# Tuning a helical minibinder against the thioesterase PaaI

The target was the bacterial acyl-coenzyme A thioesterase PaaI: MSHNAWRNARAMYENDACAQAYGIDIIEMDEGVAVLTMTVTPQMLNGHKSCHGGQLFTLADTAFAYACNSQGLAAVASGCTIDFVRPAFAQDKLTATAQVRHQGKQTGVYDIEIVNQEHKTVALFRGKSHRIGGTITGEA

The starting binder had 64 residues: DTYIEMIEDMLKFQTDKYFRRALRAFADALKEAEKSGDPEERRSWIRMYRRLARRYGYEVRDNQ

The predicted pose of the binder on its target:
Amino acid sequence: MSHNAWRNARAMYENDACAQAYGIDIIEMDEGVAVLTMTVTPQMLNGHKSCHGGQLFTLADTAFAYACNSQGLAAVASGCTIDFVRPAFAQDKLTATAQVRHQGKQTGVYDIEIVNQEHKTVALFRGKSHRIGGTITGEA
Amino acid sequence: DTYIEMIEDMLKFQTDKYFRRALRAFADALKEAEKSGDPEERRSWIRMYRRLARRYGYEVRDNQ
Repeated sequence: MSHNAWRNARAMYENDACAQAYGIDIIEMDEGVAVLTMTVTPQMLNGHKSCHGGQLFTLADTAFAYACNSQGLAAVASGCTIDFVRPAFAQDKLTATAQVRHQGKQTGVYDIEIVNQEHKTVALFRGKSHRIGGTITGEA
Repeated sequence: DTYIEMIEDMLKFQTDKYFRRALRAFADALKEAEKSGDPEERRSWIRMYRRLARRYGYEVRDNQ
């Protein structure tokens, strides 16, 4: 179970230029579960010296993508919402936890929470996934 | 395989449940890659292991 989820995550991460460029690391994989981390860098800050919402979105969306593809069936996002709860600042160590809430044959619903190093919620994200047929090994 | 041995040794000491699950998956994946003889898959798993190990404070040198 977590063994296969890690295999699917490796296949995706090898060519994930975005995750690699932002220093997004995968620390846990299971079926419908992905836990990712990102340290906020100065280049991610807005003019108020807090992490841009787009960077928080990227972290949450990345965690969502790994969770919804964790069983190997190729899936894409069909929609999402994000709520920004608390600002994040340079050097904050953010953890995004993605967890399936419902997975049908074609569509899934996943919740993603971003917390900081003090375990306080920074953002909440809900994603809807759609399976497009085929597997993620070279078919996406 | 040196990486498999290092991972199995780390499992004797590690208490973080996420890290332990990842280490088991990497060791199993490396054993399978060794049997199948796919060197690119083996290198890919080693790269992923190194990223995670460094995050947990372990220095993994590939040029030793």

The binder's second and third helices lay across a target helix bearing His3, Trp6, Arg7, Arg10, Tyr13 and Glu14, and reached strands bearing Ile27, Glu28 and Thr37. Every structure and outcome here is a computational prediction, and none comes from an assay. Each mutant was compared with the working design, the best one up to that point.

## 1. Y18L/R51K

Binder Tyr18 packed on target Glu28, and binder Arg51 on target Tyr13. Swapping both was predicted to be tolerated. No reliable binding pose emerged to explain why, and the starting binder remained the working design.

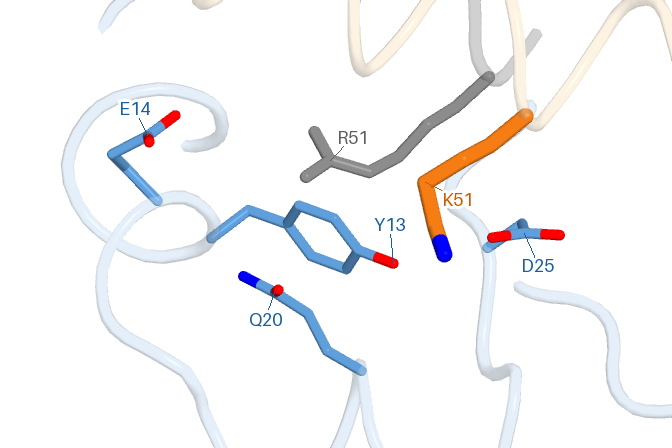
R51K near target Tyr13, Glu14, Gln20 and Asp25, with the old side chain gray, the new one orange and target residues blue. These views use one predicted model apiece and draw its polar contacts as dashes; the text goes by what most predictions agree on, which may be fewer bonds.

## 2. D28N

Binder Asp28 only grazed target His3 and Arg7. Predicted affinity held level, and the swap was not kept. Asn28 found no lasting contact, suggesting that the acid's charge had contributed little.

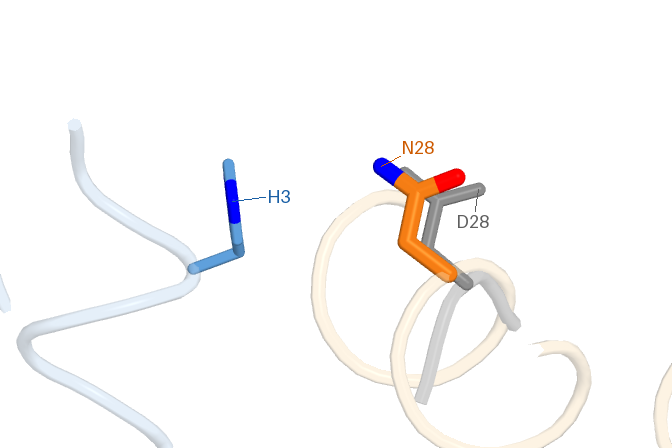
D28N beside target His3.

## 3. D28S/E41M

This mutant replaced the same aspartate along with binder Glu41, which formed a salt bridge with target Arg7. The modelled interface neither improved nor deteriorated. The pose was uncertain, though the result hinted that this bridge was dispensable. Neither swap was retained.

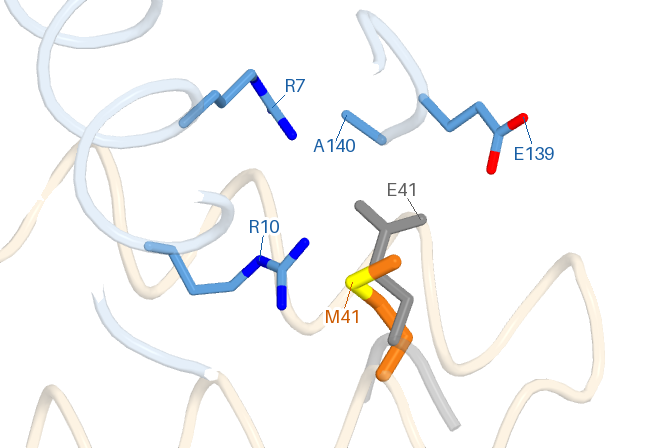
E41M with target Arg7, Arg10, Glu139 and Ala140.

## 4. S44N

Binder Ser44 hydrogen-bonded to target Arg10 and Glu14 and packed against that arginine. With asparagine there, predicted affinity decreased. The mutant could not be placed confidently and was dropped; perhaps the larger amide did not fit where a small hydroxyl had.

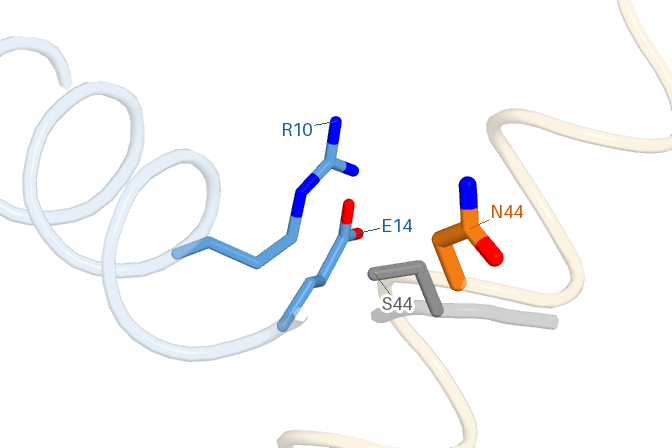
S44N beside target Arg10 and Glu14.

## 5. A27L/D28F/A29N

In the binder's second helix, Ala27 had no steady target contact, Asp28 brushed target His3 and Arg7, and Ala29 brushed that same arginine. The modelled interface improved greatly, making this the working design.

Phe28 packed on target His3, Asn29 hydrogen-bonded to target Arg7, and Leu27 stayed clear. Binder Tyr18 gained packing on target Ile27 and Val35, and binder Arg51 on target Gln20, while binder Glu32 lost its salt bridge to target Arg7. An aromatic ring plausibly suits a histidine's flat face, but no swap could be credited alone.

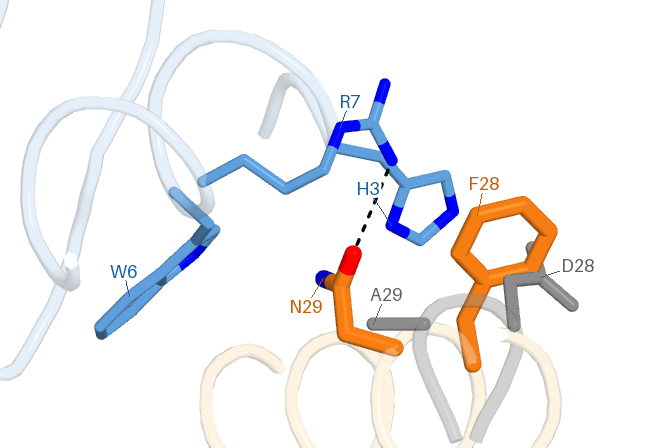
D28F and A29N with target His3, Trp6 and Arg7.

## 6. F28M/E41K

Binder Phe28 rested on target His3, while binder Glu41 now only skimmed target Arg10. This pair of swaps was predicted to be severely damaging and was discarded. Without a dependable pose, either the lost ring or a new positive charge near the target's arginines could have been responsible.

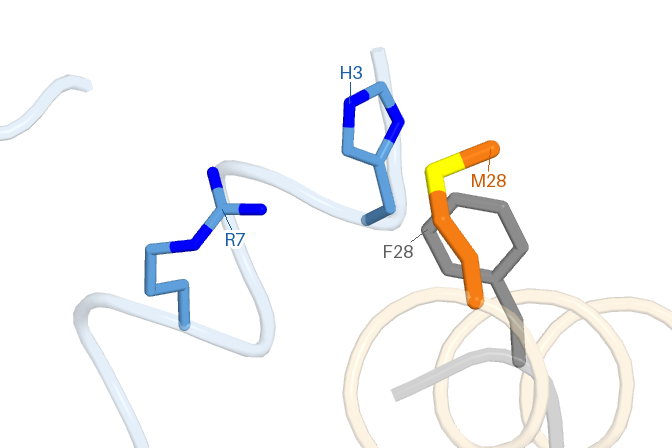
F28M near target His3 and Arg7.

## 7. R21A/E40Y

Binder Arg21 made a salt bridge with target Glu28, and binder Glu40 sat near the like-charged target Glu14. Predicted affinity decreased sharply, so the working design stood. No clear pose was found. Losing the bridge may have outweighed any relief from repulsion, although the tyrosine could also have hurt.

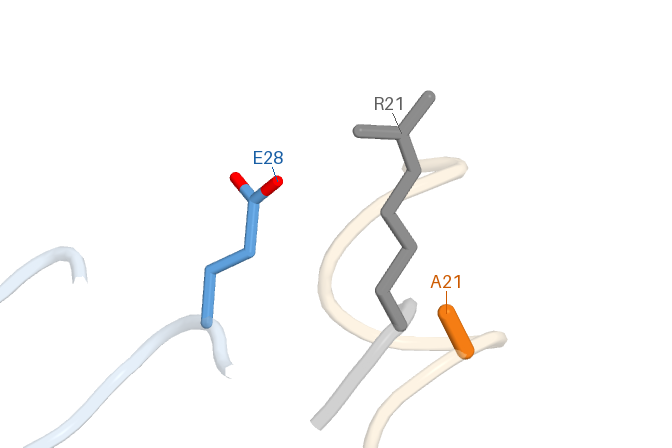
R21A opposite target Glu28.

## 8. A25G

The methyl group of binder Ala25 packed on target Trp6. Removing it made the modelled interface deteriorate, and the swap was rejected.

Gly25 made only glancing contact with target Met1 and Trp6. Binder Ala22 left the tryptophan for target Ile27, binder Tyr18 traded target Glu28 for Thr95, and binder Asn29 lost its hydrogen bond. The methyl probably helped seat the helix, and glycine also tends to make helices less stable.

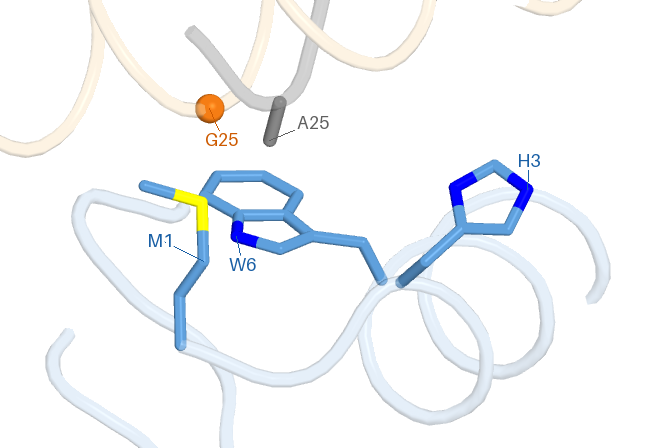
A25G with target Met1, His3 and Trp6.

## 9. R55K

Binder Arg55 formed a salt bridge with target Asp25, packed on target Asp25 and Thr37, and hydrogen-bonded to target Thr39 and the Gly23 backbone. Predicted affinity increased with lysine, and the swap was carried forward.

Lys55 kept the bridge, the packing and the Gly23 bond, but bonded to the target's Thr37 backbone in place of Thr39. Its compact charged tip may fit better among these backbone carbonyls. Elsewhere, binder Ala22 gained packing on target Ile27, binder Glu40 no longer crowded target Glu14, and binder Asn29 let go of target Arg7.

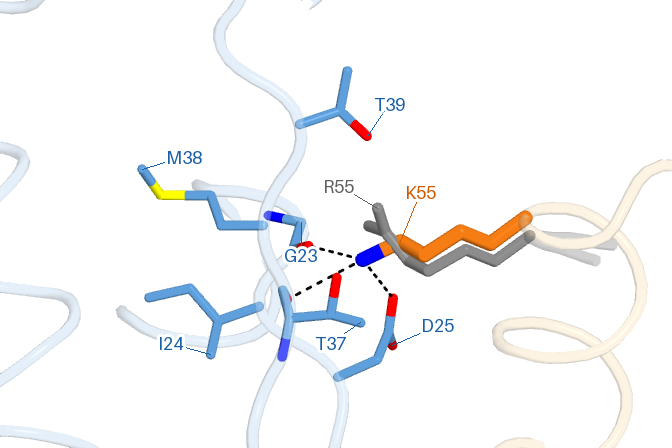
R55K among target Gly23, Asp25, Thr37 and Thr39.

## 10. T2E/R47N

Binder Thr2 had no regular target contact, whereas binder Arg47 formed a salt bridge with target Glu14. The two swaps were predicted to be tolerated, with no gain, and were set aside.

Glu2 stayed off the target, and Asn47 lightly touched target Tyr13 and Gln20. Binder Ser44 also lost its bond to target Glu14. New packing by binder Met48 on target Trp6 and binder Arg51 on target Asp25 may have compensated.

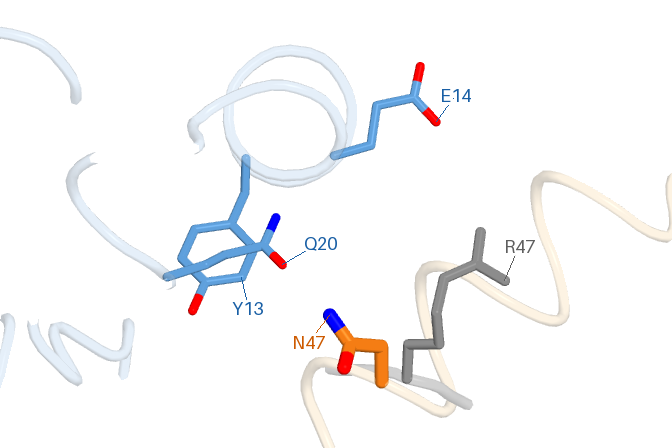
R47N near target Tyr13, Glu14 and Gln20.

## 11. R21Y/S44R/K55H

The binder's Arg21 paired with target Glu28, its Ser44 with target Arg10 and Glu14, and its Lys55 with target Asp25 and nearby backbone. The modelled interface deteriorated badly, and the mutant was dropped with its pose unresolved. Weakened charge pairing and an arginine placed against target Arg10 were both plausible causes.

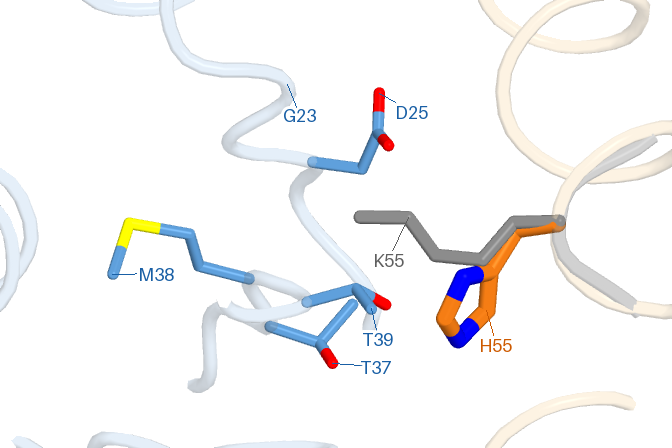
K55H laid onto the earlier design's pose, near target Gly23, Asp25 and Thr37.

## 12. A25G/L52A

Binder Ala25 lay against target Trp6, and binder Leu52 against target Ile27. Trimming both brought a large decrease in predicted affinity, and neither swap was kept. No trustworthy pose resulted. Since A25G alone had cost less, albeit in an earlier working design, the leucine's hydrophobic packing probably mattered too.

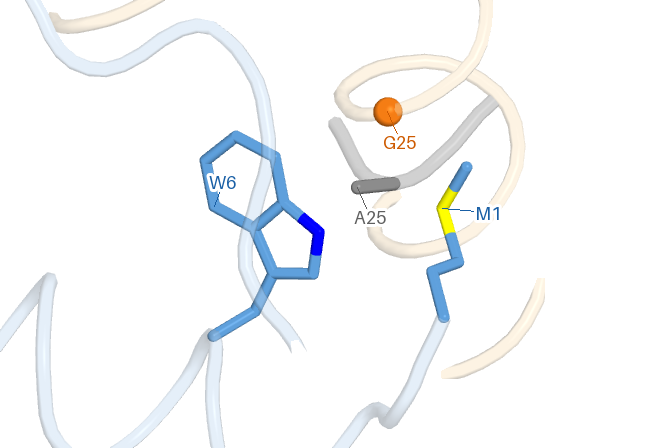
A25G beside target Met1 and Trp6.

## 13. S44F/R51K

Binder Ser44 still engaged target Arg10 and Glu14. Binder Arg51 packed on target Tyr13 and Gln20, hydrogen-bonded to that tyrosine and the Gln20 backbone, and formed a salt bridge with target Asp25. Replacing both was predicted to be highly damaging.

The discarded mutant had no convincing pose. Phenylalanine may have overfilled the serine's place. Lysine, though tolerated in mutant 1, might not have sustained the network that Arg51 had since acquired.

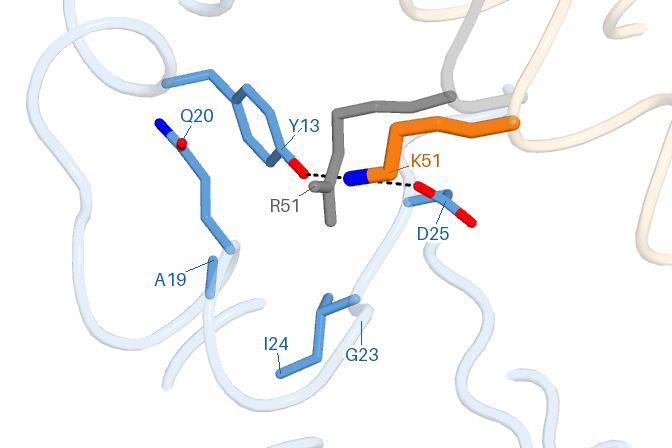
R51K with target Tyr13, Gln20 and Asp25.

## 14. Y18E

Binder Tyr18 spread across target Ile27, Glu28 and Val35. Predicted affinity decreased with glutamate, so tyrosine stayed. Glu18 packed only on target Ile27, and binder Lys55 lost its packing on target Thr37. An acid likely suited this partly hydrophobic, partly acidic patch poorly, whereas uncharged leucine had been tolerated in mutant 1.

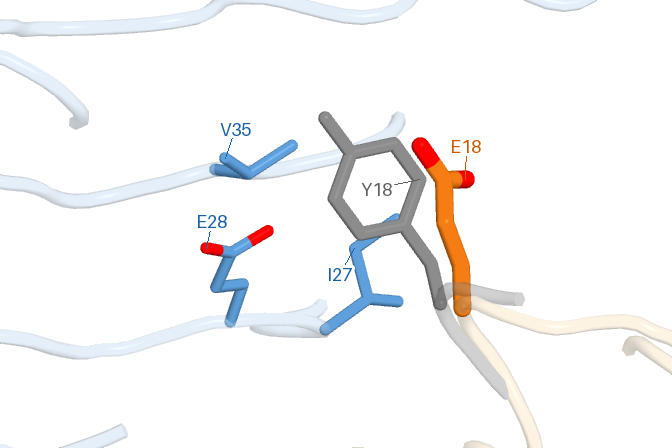
Y18E against target Ile27, Glu28 and Val35.

## 15. I46L/R47N

Binder Ile46 made no persistent target contact, and binder Arg47 was paired with target Glu14. Together the swaps were predicted to be advantageous, and this became the working design.

Leu46 stayed off the target, and Asn47 again skimmed target Tyr13 and Gln20. Binder Met48 gained packing on target Trp6 and Ile26, and binder Ala25 on target Met1. Binder Ser44 lost its bond to target Glu14, and binder Lys55 its packing on target Asp25. Because R47N had brought no gain alongside T2E, Leu46 may have helped by adjusting the helix, but it was never tested alone.

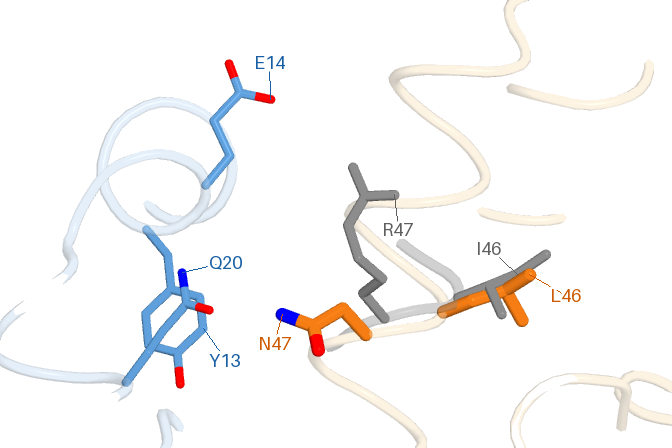
R47N and I46L with target Tyr13, Glu14 and Gln20.

## 16. F28A/L52R/K55D

Binder Phe28 and Leu52 packed on target His3 and Ile27 respectively, and binder Lys55 paired with target Asp25. Predicted affinity decreased steeply, and the mutant, which lacked a reliable pose, was rejected. Each swap offered a possible reason: a missing ring, a charge against a hydrophobic residue, or an acid facing an acid.

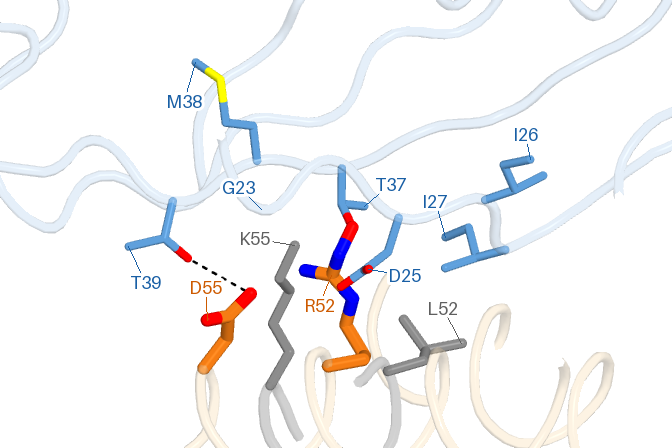
K55D and L52R near target Asp25, Ile27 and Thr37.

## 17. R21L/K31G

Binder Arg21 held its salt bridge to target Glu28, while binder Lys31 had no stable target contact. The modelled interface deteriorated greatly, and both swaps were dropped. Leu21 merely brushed target Met1 and Glu28, and Gly31 remained out of contact. As in mutants 7 and 11, the lost bridge was a suspect, though glycine may also have loosened the helix.

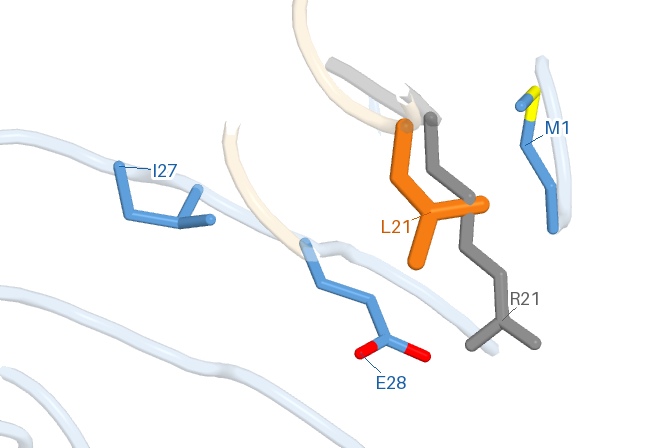
R21L with target Met1, Ile27 and Glu28.

## 18. R51L/L52Y/K55H

Binder Arg51 and Lys55 both formed salt bridges with target Asp25 and hydrogen-bonded to the target backbone, while binder Leu52 packed on target Ile27. The combination was predicted to be very damaging and was not kept. With no firm pose, the reason remained unsettled: target Asp25 had probably lost its charged partners, and tyrosine may have been too bulky.

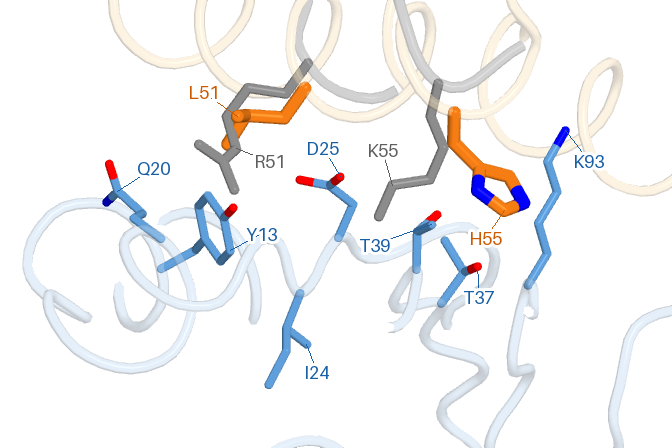
R51L and K55H laid onto the earlier design's pose, near target Tyr13, Gln20, Asp25 and Thr37.

## The final design

Mutant 15 was the best overall, carrying A27L/D28F/A29N/I46L/R47N/R55K. Its interface was confidently modelled, and its predicted affinity was far above that of the starting binder.

Final sequence: DTYIEMIEDMLKFQTDKYFRRALRAFLFNLKEAEKSGDPEERRSWLNMYRRLARKYGYEVRDNQ

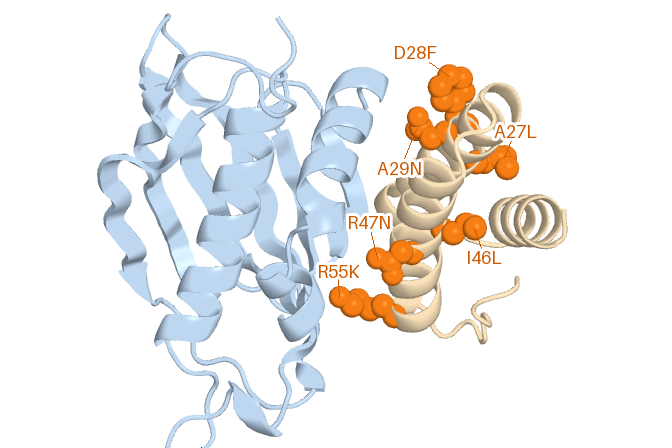
The final complex, with the target pale blue, the binder pale orange and the side chains that differ from the start as orange spheres.

## What this target wants from a binder

The predictions favor close, mostly hydrophobic packing along the target helix. The binder's Ala22, Ala25, Phe26, Trp45 and Met48 surrounded target Trp6, its aromatic Phe28 covered target His3, and its small, polar Ser44 bonded to target Arg10. Of these, Ala22, Phe26, Trp45 and Met48 were never swapped, so only their contacts speak for them.

On the strands, the predictions favor uncharged bulk at binder positions 18 and 52, against target Ile27, with positive charges alongside: binder Arg21 for target Glu28, and binder Arg51 and Lys55 for target Asp25 and nearby backbone. Salt bridges to target Arg7 and Glu14 appeared expendable.

The models argue against an acid at binder position 18, glycine at 25 and a larger side chain at 44. Judging only from combined swaps, they also discourage replacing Phe28 or Leu52, or removing the positive charge at 21, 51 or 55.